The site on this XRE family transcriptional regulator from Lacticaseibacillus poses a mixed chemical problem. Its helices and loops set basic, acidic and nonpolar side chains close together, so a binder must fit oily surface and charged groups at once. The binder here is a nanobody, with three variable loops (CDR1 to CDR3) on a supporting framework.

Target, possibly one domain of the protein: MAEKDQISAFSREIIDFQRKNHLTDTEMALNSHVSVEHIHNIKSMREMPDSSVVATLKDYMEHKPSGK

Starting nanobody: EVQLLESGGGEVQPGGSLRLSCAASGFTFDGGAMSWYRQAPGKQREWVSTIYVNGGTNYAESVKGRFTISRDNAKNTLYLQMSSLRAEDTAVYYCAKYSLERDDDDDFDELKEYWGQGTLVTVKP

Predicted starting complex, target first:
């Protein structure tokens, strides 16, 4: 199912992160320095995510400040 | 209601070709990626190929160079062109659609998966 589907795994990671941290796309974009459009396109699986954008978002999610 | 219906499966000789179709209703293709998966008897379902809204594609290593995923947005139909078929390609093939939807209960996004019923491809010995 979704765990074995590498294609959707990152989209689900972002969705789960936003849910746990109560973040909008706009808040996440401001904090991660990735555009709202990139975040939305990755979450909705409209585009194959660029590897540098993936790395930036993963680093942000790993080290997010506790203030939300 | 989102519905997916695969067709085009059948029996084929080794080295042969088939074209699978997946007719979609209840949504337009511009809402998310679509994929083909397959499941051989006694095996776990495996990913085959994905096409993104912008036309980008990706393939499992076992099918690269032999299978081509495509879609026709006007017909709301996903395709898998299979060539150079081998016995190990024998499986039920499923199409899947991903959709980012708002969860009415908690106001957050959810990535939904929709699956067809499958179409059997048999590559004869």
């Amino acid at each position: 199912m979704a765990e074995k589907d590498q294609i959707s795994a990152f989209s689900r990671e972002i969705i789960d992160f936003q849910r746990k941290n109560h973040l909008t796309d706009t808040e996440m974009a401001l904090n991660s320095h990735v555009s709202v459009e990139h975040i939305h396109n990755i979450k909705s699986m409209r585009e194959m995510p660029d590897s540098s954008v993936v790395a930036t978002l993963k680093d942000y999610m790993e080290h997010k400040p506790s203030g939300k | 209601e989102v519905q997916l219906l695969e067709s085009g499966g059948g029996e084929v000789q080794p080295g042969g070709s088939l074209r699978l179709s997946c007719a979609a209703s209840g949504f337009t293709f511009d809402g998310g990626a679509m994929s083909w998966y397959r499941q051989a008897p006694g095996k776990q379902r495996e990913w085959v190929s994905t096409i993104y809204v912008n036309g980008g594609t990706n393939y499992a290593e076992s099918v690269k160079g032999r299978f081509t995923i495509s879609r026709d947005n006007a017909k709301n139909t996903l395709y898998l062109q299979m060539s150079s078929l081998r016995a190990e390609d024998t499986a039920v093939y499923y199409c899947a659609k991903y959709s980012l939807e708002r969860d009415d209960d908690d106001d957050f996004d959810e990535l939904k998966e929709y699956w067809g019923q499958g179409t059997l491809v048999t590559v004869k010995p």

All structures and binding effects are computed rather than measured, and may be mistaken. Residues are numbered sequentially along each chain, not by an antibody scheme. Each round mutates the incumbent, the best nanobody so far, and is judged against it.

## Round 1: D106T

True or false: compared with the starting design, D106T changes predicted binding very little?

Result: True. In CDR3, D106 forms a salt bridge with target R19, whereas threonine only grazes that arginine. The bridge appears dispensable, perhaps because pairing charges near water gains little. The starting design remains the incumbent.

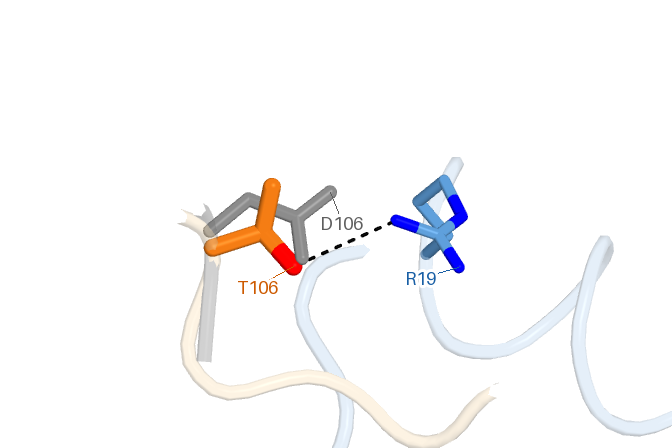
D106T beside target R19, with the old side chain gray, the new one orange and the target blue. Dashes in these pictures mark polar contacts in a single prediction; the discussion ignores those that don't recur across predictions.

## Round 2: Y98W+L100P+F108E

Would Y98W+L100P+F108E, all in CDR3, disrupt binding?

Result: Yes, predicted binding is severely disrupted. Tryptophan at 98 trades tyrosine's hydrogen bond to target D5 for one to S8. Binder L100 rests against target I15, K43 and S44, but proline keeps only S44. Glutamate at 108 gives up target Q18 and H22 and forms a salt bridge with R19.

Binder D106 also loses its bridge, and binder N54 its backbone hydrogen bond to target R46. Proline's short reach and rigid backbone are plausible culprits, though no mutation is isolated. None is kept.

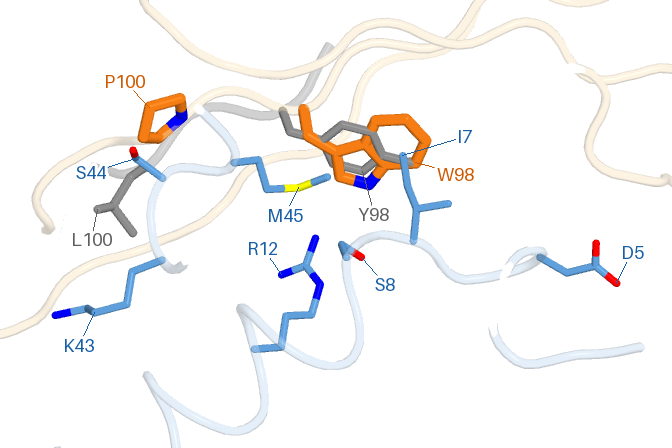
Y98W and L100P among target D5, S8, K43, S44 and M45.

## Round 3: A33Y+L100T+D109I

How does A33Y+L100T+D109I change binding?

Result: It erodes predicted binding. In CDR1, A33 makes a backbone hydrogen bond with target M45; tyrosine loses it while reaching target D5, I7 and S8. Threonine at 100 bonds to the backbone of target K43 but leaves I15 and S44, and isoleucine at 109 cannot keep aspartate's salt bridge to K43. The nanobody shifts, and its new contacts apparently fail to repay the losses. The incumbent stays.

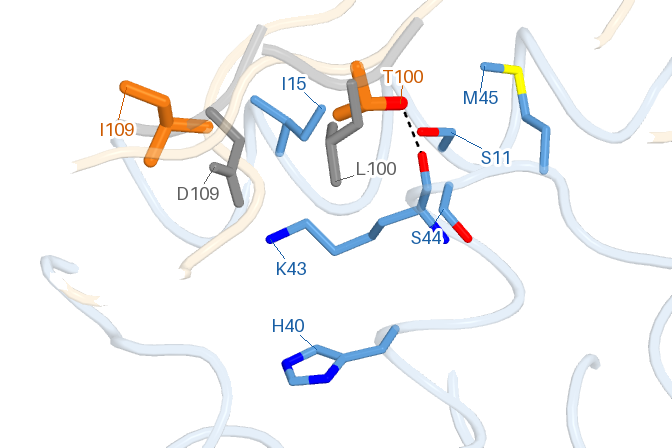
L100T and D109I near target I15, H40, K43 and S44.

## Round 4: F108D+D109E

True or false: F108D+D109E makes little difference to binding?

Result: False; predicted binding improves. Binder F108 lies against target Q18, R19 and H22, while aspartate concentrates on R19, taking over the salt bridge from binder D106. Glutamate at 109 preserves the backbone hydrogen bond to target R19 and the bridge to K43, and still sits near the like charge of D25.

A better placed partner for the arginine may explain the gain, but glutamate's extra reach could also contribute. Both mutations enter the incumbent.

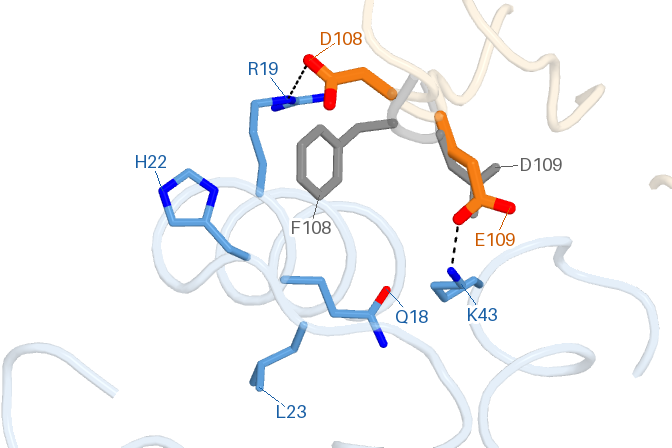
F108D+D109E with target Q18, R19, H22 and K43.

## Round 5: L100P+D108W

Would L100P+D108W weaken binding?

Result: Yes, modelled binding is much weaker. Proline again abandons target I15 and K43. Tryptophan at 108 lies against target R19 and H22 without a salt bridge, although binder E110 now pairs with R19. Binder V53 loses its backbone hydrogen bond to target R46. Both proline variants fare very poorly with different companions, which casts suspicion on L100P without proving it responsible. The pair is discarded.

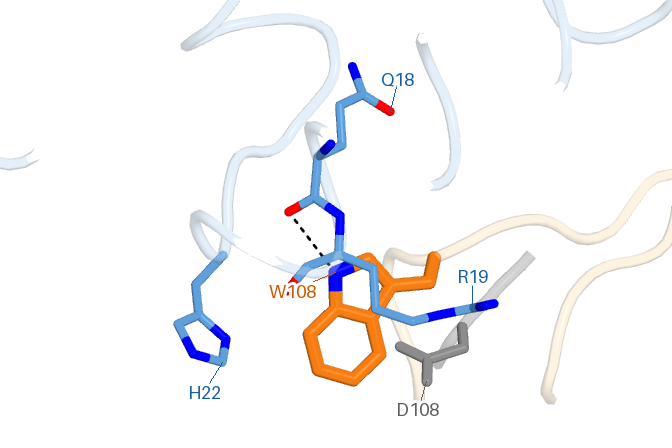
D108W beside target Q18, R19 and H22.

## Round 6: G31D

Briefly, what does G31D do to binding?

Result: It leaves predicted binding about as it is. Glycine and aspartate at this CDR1 position both merely brush target S44 and R46, and no salt bridge forms. Binder D108 loses its packing against target R19 at no evident cost. The mutation is not adopted.

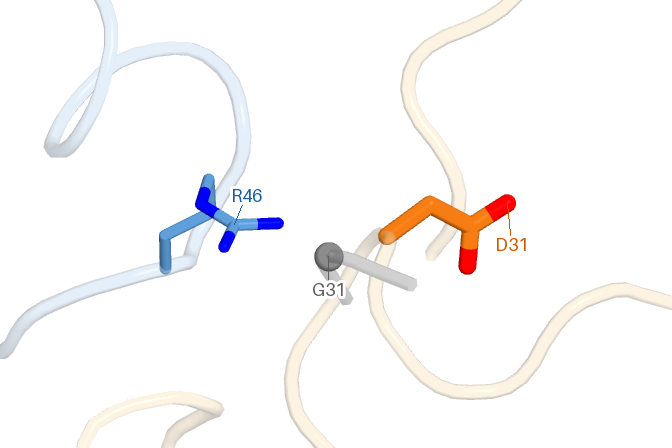
G31D near target R46.

## Round 7: G32D+L100T

True or false: G32D+L100T hardly alters binding?

Result: False; predicted binding deteriorates sharply. Position 32 in CDR1 exchanges faint contact with target S44 and M45 for faint contact with R46. Threonine at 100 retains only target S44. The nanobody settles differently, breaking hydrogen bonds between binder A33 and target M45 and between binder Y37 and target D5. Losing leucine's bulk, glycine's flexibility or both could be responsible. The incumbent holds.

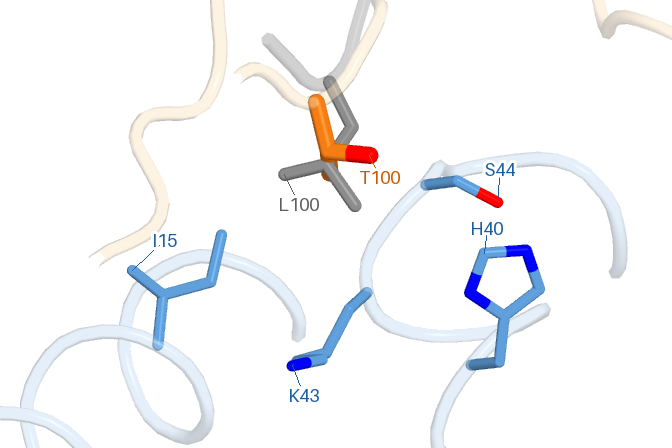
L100T among target I15, H40, K43 and S44.

## Round 8: N54L

Would N54L, in CDR2, disrupt binding?

Result: No, it enhances predicted binding. In the incumbent, N54 only skims target R46 and E47. Leucine nestles against both, reaches target N41 and makes the backbone hydrogen bond with R46 seen in the starting design.

Charged residues have hydrocarbon stems, and leucine probably covers these while steadying the backbone pairing. As a lone mutation, N54L earns the credit, and it is carried forward.

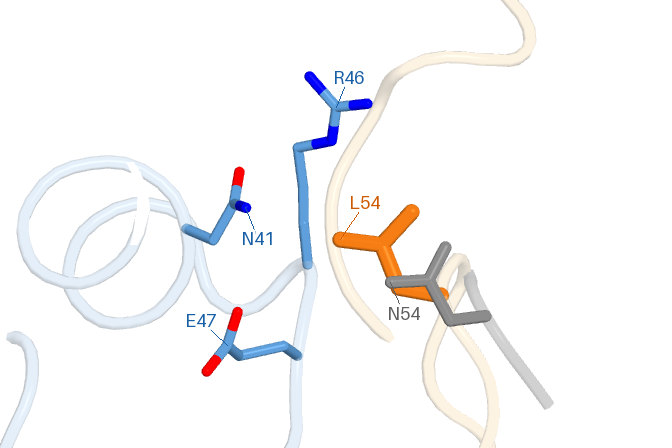
N54L with target N41, R46 and E47.

## Round 9: E109W+L111D

How, in short, does E109W+L111D affect binding?

Result: It greatly erodes computed binding. Tryptophan at 109 sacrifices the salt bridge to target K43 and the backbone hydrogen bond to R19. It moves onto target I15, K43 and S44, possibly crowding binder L100, which loses I15.

Also in CDR3, L111 lies against target R12 and M45, with a backbone hydrogen bond to R12. Aspartate replaces all this with a salt bridge to R12, while binder E113 loses its own. That looks a poor exchange, and neither mutation is kept.

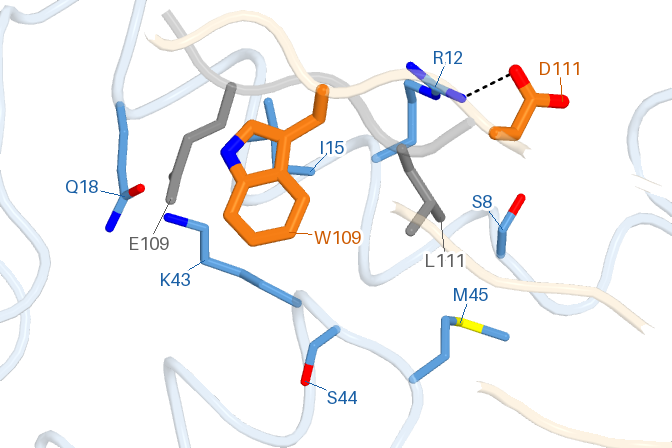
E109W+L111D among target R12, I15, K43, S44 and M45.

## Round 10: T50Y

True or false: T50Y changes binding very little?

Result: False; predicted binding deteriorates. Threonine and tyrosine at this CDR2 position both sit against target I7, so the contacts do not explain the decline. The larger ring may fit less comfortably. The incumbent keeps T50.

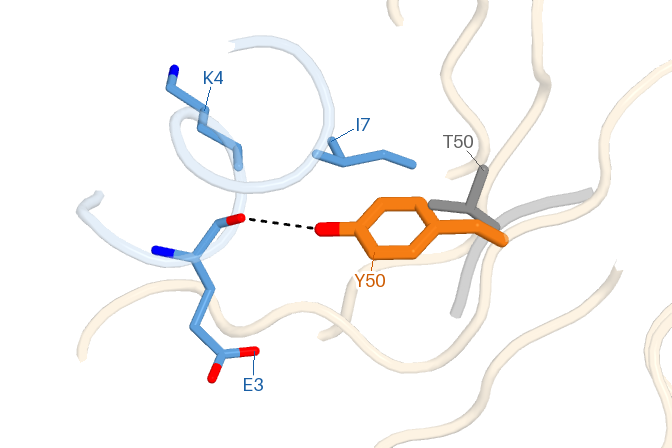
T50Y near target E3, K4 and I7.

## Round 11: G32Y+Y52F+N58A

Would G32Y+Y52F+N58A disturb binding?

Result: No, predicted binding looks undisturbed. Tyrosine at 32 finds no lasting contact. In CDR2, phenylalanine at 52 still covers target M45 through M48 and adds I7, suggesting that the ring matters more than the hydroxyl. Position 58 stays at the fringe of target I7 and M48.

Some contacts disappear, including binder A33's backbone bond to target M45, so small gains and losses may cancel. The incumbent is unchanged.

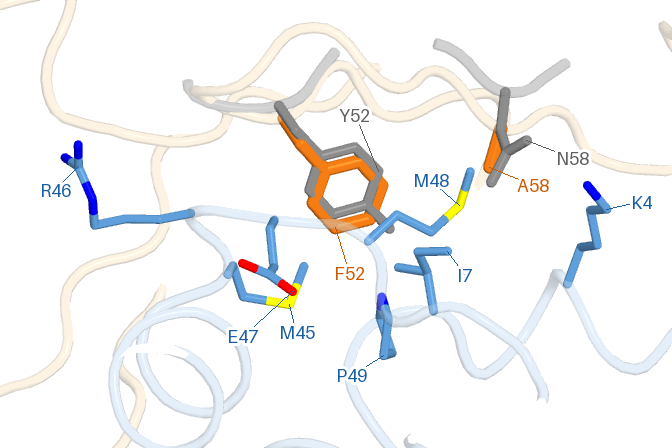
Y52F and N58A beside target I7 and M45 through P49.

## Round 12: G31D

With L54 now in place, how does G31D change binding?

Result: It leaves modelled binding essentially as is. Glycine grazes target R46, and aspartate grazes both R46 and S44. As before, an acid near this arginine makes no salt bridge. The incumbent keeps its glycine.

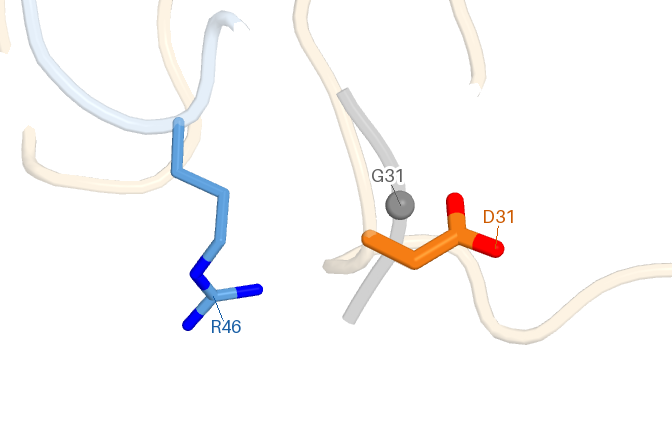
G31D alongside target R46.

## Round 13: G31D+N58K+E113V

True or false: G31D+N58K+E113V has little effect on binding?

Result: False; binding is predicted to improve. Position 31 remains marginal to target R46. Lysine at 58 lies against target I7 and M48, which asparagine scarcely reaches. In CDR3, valine at 113 surrenders a salt bridge to target R12 but removes a negative charge near target D5.

Since G31D alone is neutral, added packing at 58 or relieved repulsion at 113 is the likelier source, though the two cannot be separated. All three mutations join the incumbent.

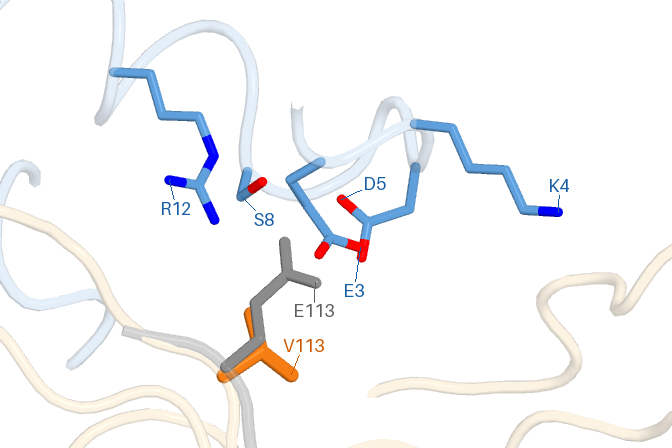
E113V near target D5, S8 and R12.

## Round 14: D107G

Would D107G impair binding?

Result: No, computed binding is about the same. Neither residue at this CDR3 position makes sustained contact with the target, which probably explains the tolerance. The incumbent retains D107.

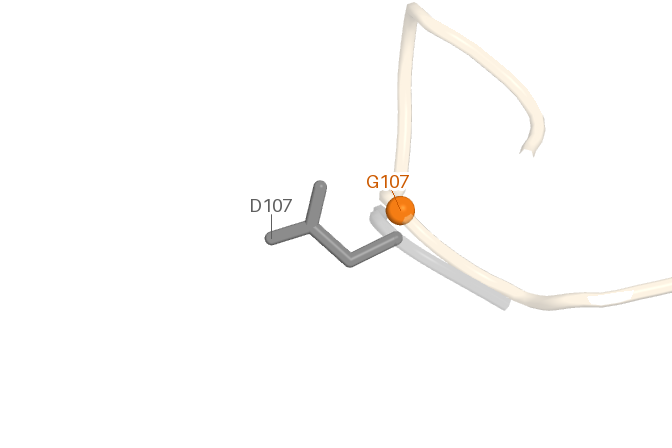
D107G, with no target residue close enough to be drawn.

## Round 15: G32W+A33I+Y52S

What does G32W+A33I+Y52S do to binding?

Result: It erodes predicted binding severely. Serine at 52 loses the ring's whole footprint on target M45 through M48. Isoleucine at 33 spreads over that stretch but lacks alanine's backbone bond to M45, while tryptophan at 32 leans on target R46.

Binder V53 also loses its hold on target R46, and binder T50 leaves target I7. Bulk added in CDR1 seems unable to replace the ring and backbone pairing, although blame cannot be divided. The set is dropped.

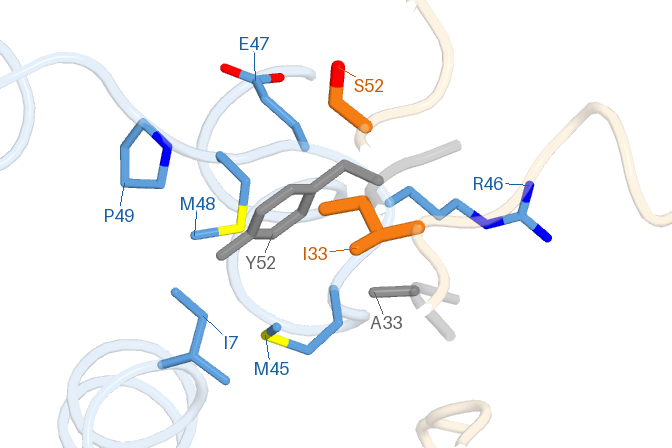
A33I and Y52S with target I7 and M45 through P49.

## Round 16: K58I

True or false: K58I changes binding very little?

Result: True, as far as the prediction goes. Isoleucine keeps lysine's contact with target M48 and loses I7. Neither the positive charge nor that I7 contact appears essential at this position. The incumbent keeps K58.

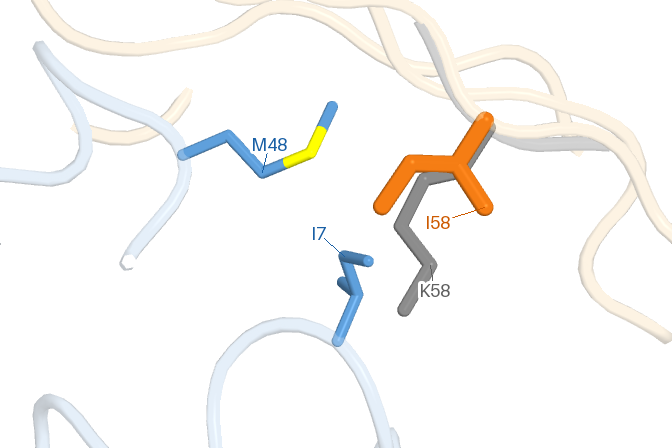
K58I beside target I7 and M48.

## What the target favors

The best design is the incumbent from round 13, carrying G31D+N54L+N58K+F108D+D109E+E113V. Its interface is confidently modelled, and it is predicted to bind far better than the start.

Final nanobody: EVQLLESGGGEVQPGGSLRLSCAASGFTFDDGAMSWYRQAPGKQREWVSTIYVLGGTKYAESVKGRFTISRDNAKNTLYLQMSSLRAEDTAVYYCAKYSLERDDDDDDEELKVYWGQGTLVTVKP

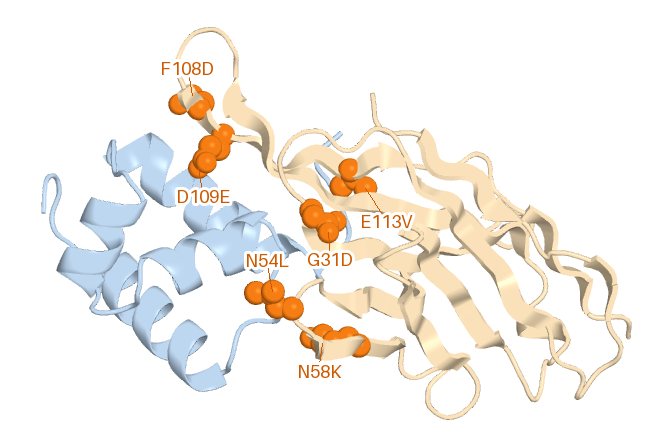
The final complex, with the target pale blue, the binder pale orange and side chains that differ from the start as orange spheres.

Along the target loop from M45 to M48, the predictions favor backbone pairing surrounded by nonpolar packing. Binder A33, V53 and L54 supply the hydrogen bonds, and leucine at 54 is the one gain shown in isolation. A small residue at 33, an aromatic ring at 52 and lysine or isoleucine at 58 appear to suit this region. Nearby, binder Y37 and Y98 hydrogen-bond to target D5, while binder W47 and T50 cover target I7.

On the target helices, the predictions favor binder leucines at 100, against I15, K43 and S44, and at 111, against R12 and loop residue M45. They also favor acids at binder 108 and 109, paired with target R19 and K43. An acid at 113 seems unnecessary, and the single changes at 31, 106 and 107 matter little.

The predictions argue against tyrosine at binder position 50. With less certainty, because these mutations come in groups, they also discourage proline or threonine at 100, bulk at 33, serine at 52, nonpolar residues at 109 and aspartate at 111.